# Tuning an antibody against a VRR-NUC domain

The surface this antibody covers on its target, a VRR-NUC domain-containing protein, is mostly helical. It takes in a lysine-rich helix near the start of the chain, a helical stretch at the far end that mixes glycines with hydrophobic and acidic side chains, and the strands, loops and helix beside them.

Target sequence: MREKFIEKKLVSAVKKQGGLCPKFATPGFDGMPDRIILMPKGRIAFAELKAKGKKPRPLQLSRHRLLRNLGFKVYVIDDAMQIGGVLDDI

The binder is an antibody Fv, made of a heavy and a light variable domain.

Starting sequences: VH: EVQLVQSGAEVKKPGESLKISCKGSGYDFTIYWIGWVRQMPGKGLEWMGIIDPDDSDTRYSPSFQGQVTISADKSITTAYLQWSSLKASDTAMYYCARNFGYFAFKYWGQGTLVTVSS VL: DIVMTQTPLSSPVTLGQPASISCRSSQSLENGYGDTFLSWLQQRPGQPPRLLIYDATRRLSGVPDRFSGSGAGTDFTLKISRVEAEDVGVYYCMQYREFPFTFGGGTKVEIK

Co-folded model of the target and the binder:
Amino acid sequence: MREKFIEKKLVSAVKKQGGLCPKFATPGFDGMPDRIILMPKGRIAFAELKAKGKKPRPLQLSRHRLLRNLGFKVYVIDDAMQIGGVLDDI
Amino acid sequence: EVQLVQSGAEVKKPGESLKISCKGSGYDFTIYWIGWVRQMPGKGLEWMGIIDPDDSDTRYSPSFQGQVTISADKSITTAYLQWSSLKASDTAMYYCARNFGYFAFKYWGQGTLVTVSS
Amino acid sequence: DIVMTQTPLSSPVTLGQPASISCRSSQSLENGYGDTFLSWLQQRPGQPPRLLIYDATRRLSGVPDRFSGSGAGTDFTLKISRVEAEDVGVYYCMQYREFPFTFGGGTKVEIK
């Protein structure tokens, strides 16, 4: 319920703002964020969706650091109320 | 341009009802949560509650649960704060605010001064 | 509820000198992924609050670079490198790690 609900809300909010939010599948390169957020005017971010209270996996932390070092924004969304403001911040 | 415009100042007597409003414009009203903050005269800031206008999912701070009603009408992009029976201790400035980032608050209404006196 | 303790209560400062405001939370404001859920707000006399810093260290666009946020875990600081007359007002920290969101008690910055 929580993660699937958050995912549905995120995809809907991105669509309402004219963007795309596909699943980000990386066979052979584990630990990458669940989704990529593609917004108008070339704004890009990655989103990790978590149920509230779930601990990060070490590989996920390593992947988040890698992406941020490359200059990409990475968000960890564990509550649907965060979604709108996150899209503004991209 | 994102704007939150609140209804005007109110002078009321104890026991009267009141509904104040916060109209959002310049953005999709249904994507963002709106909250209400109280500031009593000469005092700090206190969260009262927050609402998702899309489905009316509402969360109250414990000290305000049952004391006020927060609601929203997405068809006119407006959020409300309502009392069924005002008390003198409700005298305060009331702000609405919209979230930004994970859940900081970038956008604020101008405030509505509510004065309750006999 | 997360309790936010803010010091000092009042900070009279000579124009052009630095000011430093401390905020301490009763619980960690981190999510374990490198994010910290703390903001700093300025309230000038008679005005609504204004967001300055979010996520502990990120300055909002349009906020002068003399404002900076630092800290992690439970201890946070807002610094004004050179106080200007327009910086007079009350400064609040606010946590948004969990609802209800809570404010510090405020720090009044004034020119002496």

Residues are numbered sequentially along each chain, not by an antibody numbering scheme. Every structure and outcome here comes from computer prediction, with nothing measured in a lab. Each step makes one mutation in the baseline, the best design so far, and is judged against it.

Step 1. Heavy Asp28Glu leaves predicted binding about the same and is not kept. In the first heavy loop, CDR-H1, aspartate only grazes target Lys16, while the longer glutamate rests against it. Elsewhere, light Arg97 gains a salt bridge to target Asp78, and heavy Tyr32 loses its hydrogen bond to target Gln17. Extending a negative side chain toward the lysine brings no net benefit.

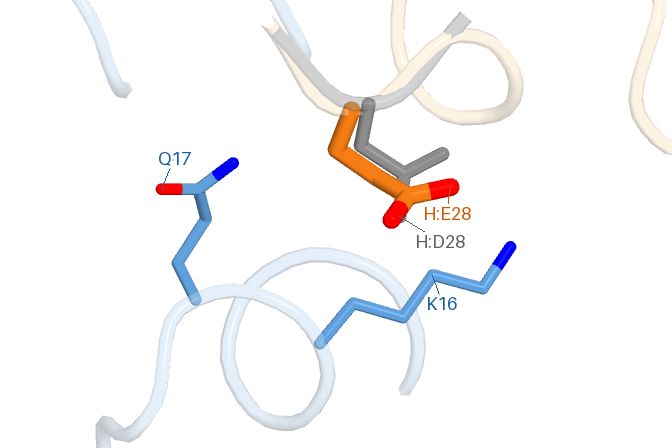
Heavy Asp28Glu beside target Lys16 and Gln17, with the old side chain in gray, the new one in orange and target residues in blue. Throughout, dashed lines are the polar contacts of just the one model drawn; the text follows the consensus of the predictions, so the two can differ.

Step 2. Light Gly32Ser is computed to be neutral, so the baseline stands. This CDR-L1 glycine lightly brushes target Pro56 and Leu61. Serine settles against the proline, but the backbone of neighboring light Tyr33 loses its hydrogen bond to target Arg68. The gain and the loss may simply cancel.

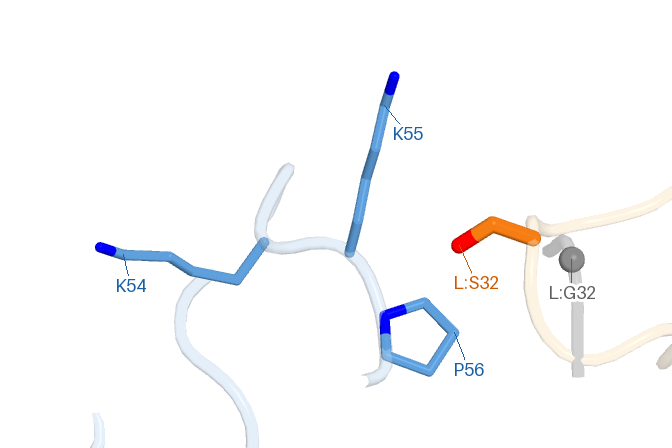
Light Gly32Ser with target Lys54, Lys55 and Pro56.

Step 3. With heavy Arg59Asn, predicted affinity falls sharply, and arginine stays. From CDR-H2, it forms a salt bridge with target Asp79. Asparagine, shorter and uncharged, gives that up and only skims target Met81, while heavy Tyr102 loses its packing against target Val76. The missing charge pair is the likeliest cause.

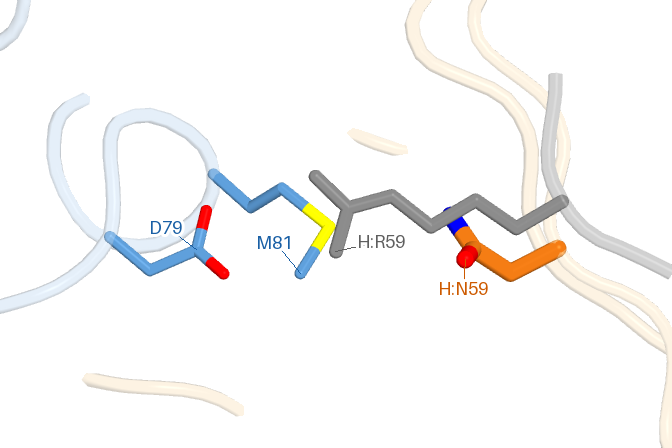
Heavy Arg59Asn with target Asp79 and Met81.

Step 4. Heavy Ile31Trp is predicted to bind far more weakly and is dropped. Isoleucine in this CDR-H1 position lies against target Gln17, and tryptophan spreads over target Ala13 and Lys16 as well. However, heavy Tyr32 loses its hydrogen bond to Gln17, and heavy Phe103 shifts from target Met81 to Gln82. The bulky ring may win its extra contact by pushing the rest of the interface out of place.

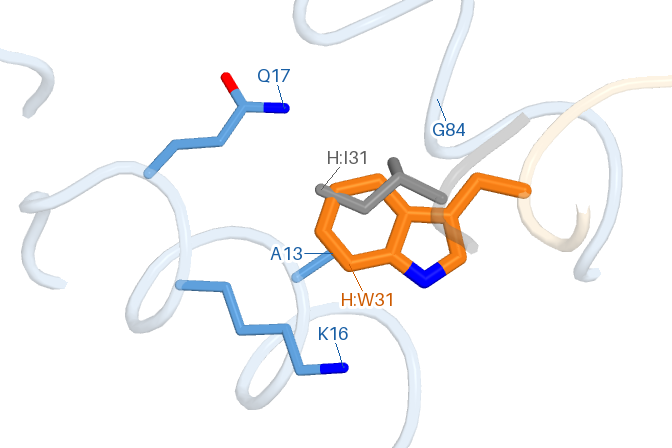
Heavy Ile31Trp among target Ala13, Lys16, Gln17 and Gly84.

Step 5. Heavy Asp28Ile makes predicted binding stronger and becomes part of the baseline. Where aspartate hardly reaches target Lys16, isoleucine nestles against both Lys16 and Gln17. Lysine and glutamine carry their polar tips on hydrocarbon stems, which a nonpolar side chain can cover. Since glutamate made no difference here, that covering seems to count for more than an opposite charge.

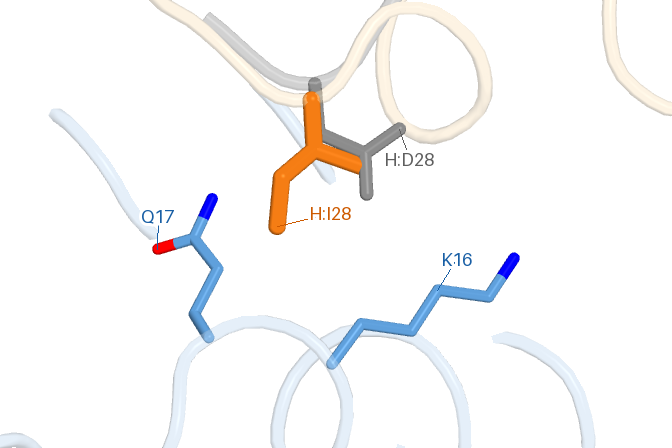
Heavy Asp28Ile beside target Lys16 and Gln17.

Step 6. Heavy Tyr102Trp is computed to be unfavorable and is set aside. This CDR-H3 tyrosine fits among target Tyr75, Val76, Gln82 and Val86 and hydrogen-bonds to the Val76 backbone. Tryptophan holds on to Tyr75 and Val86 alone, and other losses include the backbone bond from heavy Gly101 to target Gly85. The site appears to suit tyrosine's narrower ring and its hydroxyl.

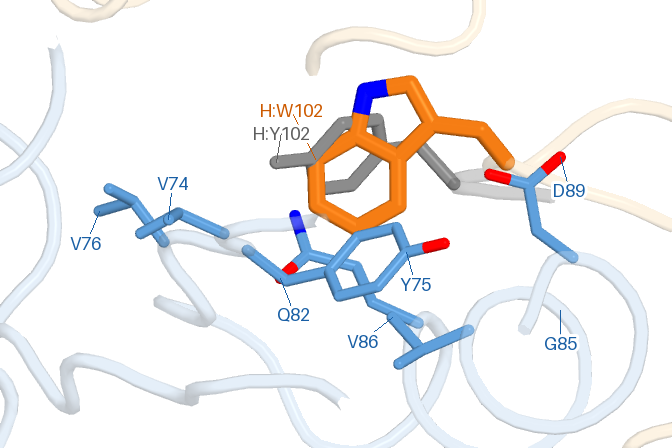
Heavy Tyr102Trp amid target residues including Tyr75, Val76, Gln82 and Val86.

Step 7. Predicted affinity holds steady with heavy Asp55Leu, which is not adopted. The CDR-H2 aspartate's salt bridge to target Lys9 gives way to faint contact with target Phe5 and Lys9, while light Asp35 picks up a bridge to target Arg68. Heavy Asp54 also pairs with Lys9, which may be why this charge can be spared.

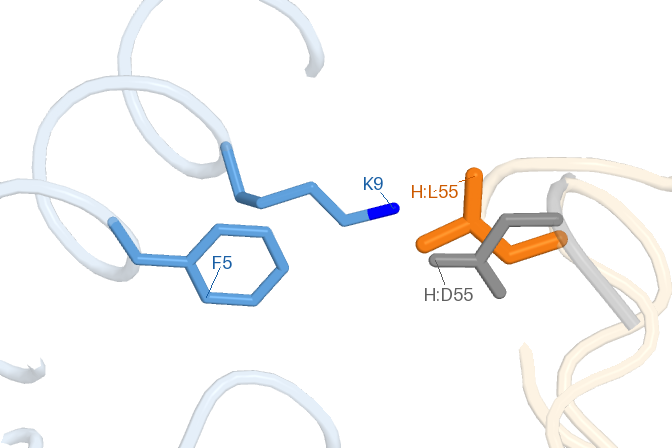
Heavy Asp55Leu near target Phe5 and Lys9.

Step 8. Heavy Arg59Tyr gives weaker predicted binding, so the baseline is unchanged. In the current baseline, arginine both bridges to target Asp79 and leans on target Met81. Tyrosine preserves only the methionine contact, and the bridge from heavy Asp54 to target Lys9 is among the losses elsewhere. The retained packing may explain why tyrosine costs less than asparagine did.

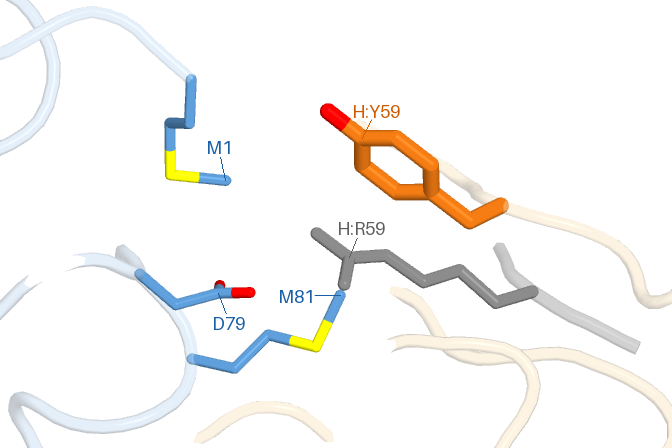
Heavy Arg59Tyr with target Met1, Asp79 and Met81.

Step 9. Light Asp35Arg lowers predicted affinity and is discarded. The CDR-L1 aspartate makes only glancing contact with target Arg68 and Val76, whereas arginine forms a salt bridge with target Asp89. Meanwhile, light Tyr54 loses its hydrogen bond to Asp89, and light Tyr33 loses its hold on target Lys50 and Arg68. Reaching for an acid that already has partners seems to disrupt more than it adds.

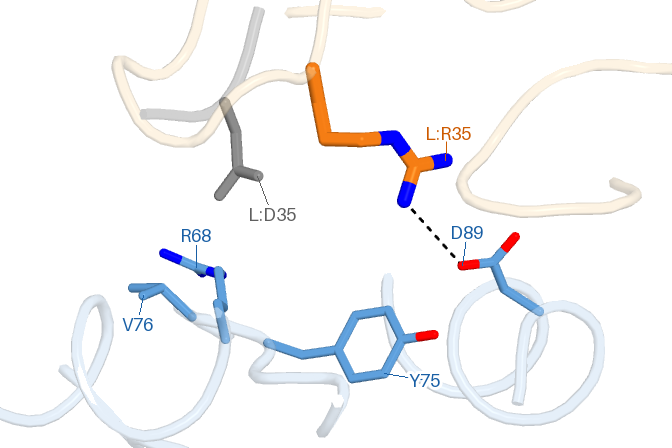
Light Asp35Arg with target Arg68, Tyr75, Val76 and Asp89.

Step 10. The light Tyr33Gln variant is predicted to bind more weakly, and tyrosine remains. Its ring reaches from CDR-L1 to lie among target Lys50, Pro56, His64 and Val76, and the residue hydrogen-bonds to the target's Lys54 backbone and, through its own backbone, to Arg68. Glutamine keeps just the packing with Pro56 and Val76. A slim, flexible amide probably cannot fill the space as a broad ring does.

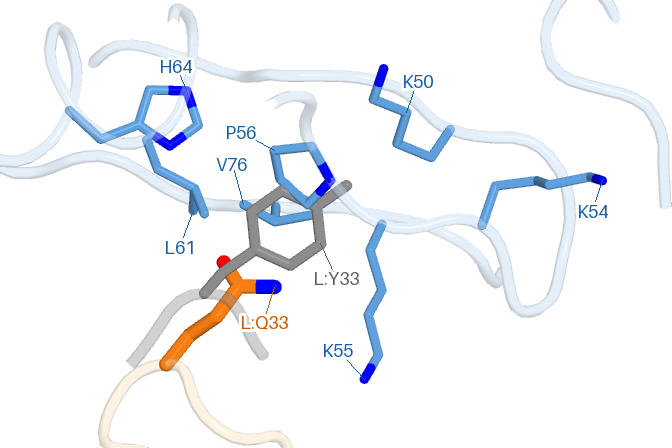
Light Tyr33Gln amid target residues including Lys50, Pro56, His64 and Val76.

Step 11. With heavy Ile31Val, predicted affinity rises, and the mutation joins heavy Ile28 in the baseline. Isoleucine at position 31 by now touches target Ala13, Lys16 and Gln17. Valine, one carbon smaller, keeps Ala13 and Lys16 and lets go of Gln17. The contacts alone do not explain the gain, though the tryptophan result also suggests that room against this helix is limited.

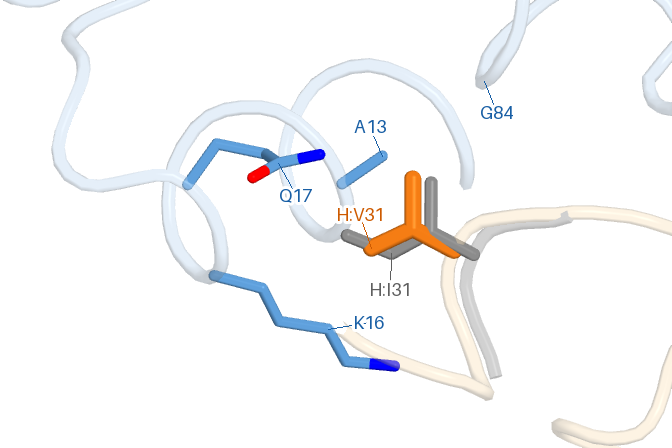
Heavy Ile31Val among target Ala13, Lys16, Gln17 and Gly84.

Step 12. Light Thr57Ser has no appreciable effect on predicted binding and is left out. Neither side chain makes lasting contact with the target from this CDR-L2 position. Some contacts shift elsewhere, but a neutral result is unsurprising for such a conservative change off the binding surface.

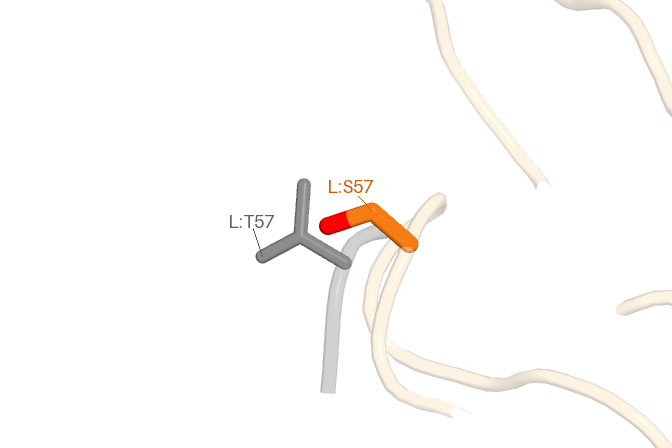
Light Thr57Ser, with no target residue close enough to be drawn.

Step 13. Light Phe99Tyr is computed to be favorable and is carried forward. Phenylalanine in this CDR-L3 position has no stable contact with the target. Tyrosine hydrogen-bonds to target Asp79 and presses against Met81, while heavy Trp33 gains contact with target Ala80 and heavy Ile50 with Met81. The added hydroxyl plausibly anchors the ring and helps both chains close around the methionine.

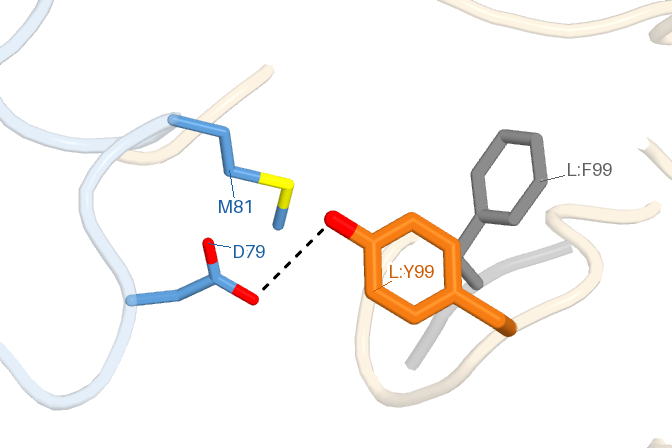
Light Phe99Tyr beside target Asp79 and Met81.

Step 14. Predicted binding is essentially unchanged by light Arg58Lys, so arginine is retained. From CDR-L2, it forms a salt bridge with target Asp89 but also sits near the positive charge of target Lys73. Lysine has neither interaction and only just reaches Asp89. Shedding an attraction together with a repulsion may leave the balance where it was.

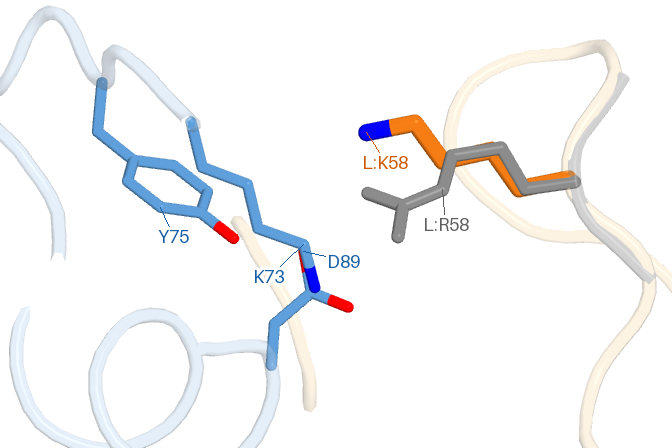
Light Arg58Lys with target Lys73, Tyr75 and Asp89.

Step 15. Heavy Gly101Ser makes predicted binding much weaker and is rejected. This CDR-H3 glycine hydrogen-bonds, backbone to backbone, with target Gly85 and Val86. Serine keeps only the Gly85 bond. Heavy Phe100 and light Tyr54 also lose their packing against target Asp89, and heavy Arg59 loses its bridge to target Asp79. The backbones seem to approach too closely to admit even a small side chain.

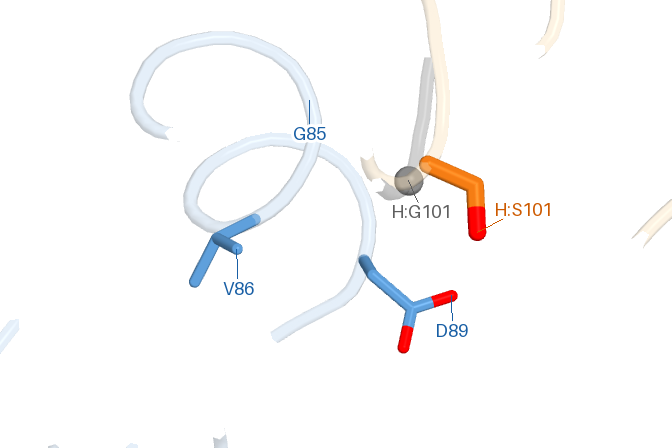
Heavy Gly101Ser facing target Gly85, Val86 and Asp89.

Step 16. Heavy Gly101Thr is computed to be strongly unfavorable, and glycine stays. Threonine touches target Asp89 but forms neither backbone bond. Heavy Phe100 comes away from target Asp88 and Asp89, and the heavy Arg59 bridge breaks again. Together with serine, this suggests that the loop needs the close approach, or the backbone flexibility, that glycine allows.

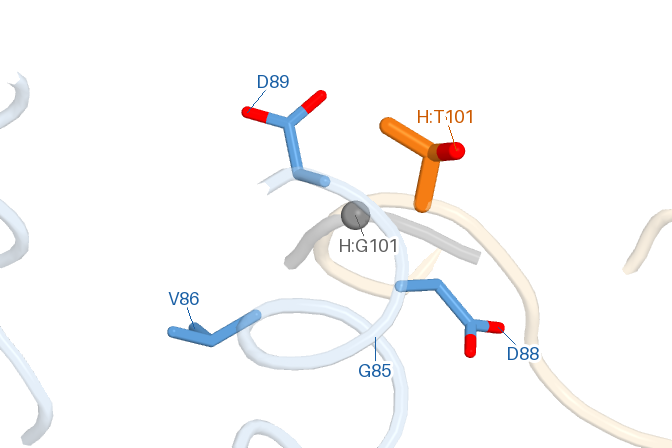
Heavy Gly101Thr facing target Gly85, Val86, Asp88 and Asp89.

Step 17. Predicted affinity falls steeply with heavy Arg59Leu, which is not kept. Leucine cannot pair with target Asp79 and scarcely meets Met81, and more distant contacts go too, including the bridge from heavy Asp54 to target Lys9. Polar, aromatic and aliphatic replacements have all fared worse than arginine, pointing to a need for its charge and reach.

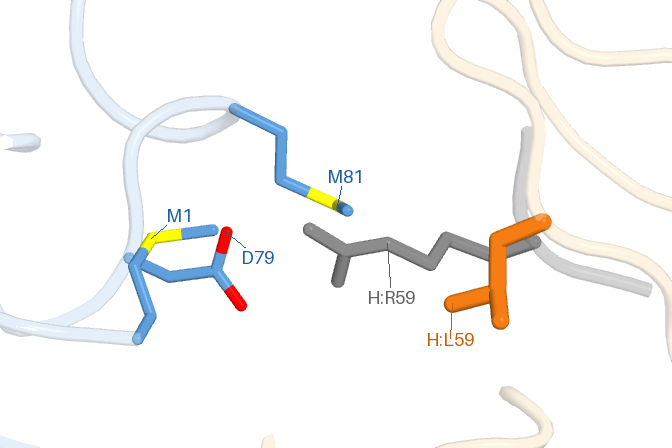
Heavy Arg59Leu with target Met1, Asp79 and Met81.

Step 18. Light Tyr33Arg is predicted to bind much more weakly, leaving the baseline as it is. Arginine stays against target Leu61 and Val76 and hydrogen-bonds to the Val74 backbone, but gives up tyrosine's packing with target Lys50, Pro56 and His64. It also brings a positive charge close to target Arg68, and light Tyr99 loses its bond to target Asp79. Repulsion on top of the missing ring may be why it does worse than glutamine.

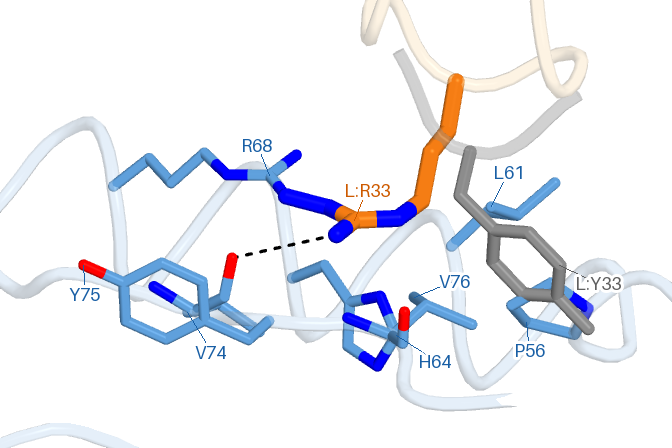
Light Tyr33Arg amid target residues including Leu61, Arg68, Val74 and Val76.

The best design in the series is heavy Asp28Ile + heavy Ile31Val + light Phe99Tyr, which is predicted to bind far more tightly than the starting antibody, with a confidently modelled interface.

Final sequences: VH: EVQLVQSGAEVKKPGESLKISCKGSGYIFTVYWIGWVRQMPGKGLEWMGIIDPDDSDTRYSPSFQGQVTISADKSITTAYLQWSSLKASDTAMYYCARNFGYFAFKYWGQGTLVTVSS VL: DIVMTQTPLSSPVTLGQPASISCRSSQSLENGYGDTFLSWLQQRPGQPPRLLIYDATRRLSGVPDRFSGSGAGTDFTLKISRVEAEDVGVYYCMQYREYPFTFGGGTKVEIK

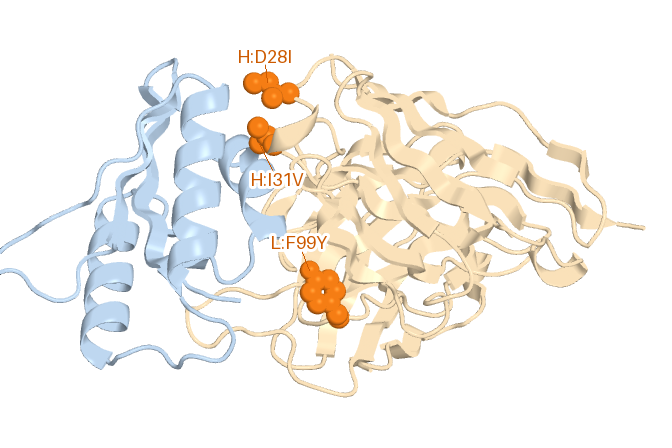
The whole final complex, with the target in pale blue, the binder in pale orange and the side chains that differ from the start as orange spheres.

What does this target want from a binder? The predictions favor a close fit along the target's stretch from Asp79 to Asp89. That means glycine at heavy 101 to meet the target backbone, tyrosine at heavy 102 to pack and hydrogen-bond beside it, and arginine at heavy 59 to pair with Asp79. Tyrosine at light 99 gives that acid another partner and helps enclose target Met81. On the flanks, they favor tyrosine at light 33, against target Pro56 and Val76, and modest branched hydrophobic residues along the lysine-rich helix: isoleucine at heavy 28 and valine at heavy 31.

The same predictions argue against a side chain at heavy 101, tryptophan at heavy 31 or 102, an uncharged residue at heavy 59, and arginine at light 33 or 35. Heavy 55 and light 32, 57 and 58 each tolerate the one replacement tried. Salt bridges are therefore best judged individually: those from heavy 55 and light 58 appear dispensable, while every replacement that removes the one from heavy 59 to target Asp79 lowers predicted affinity.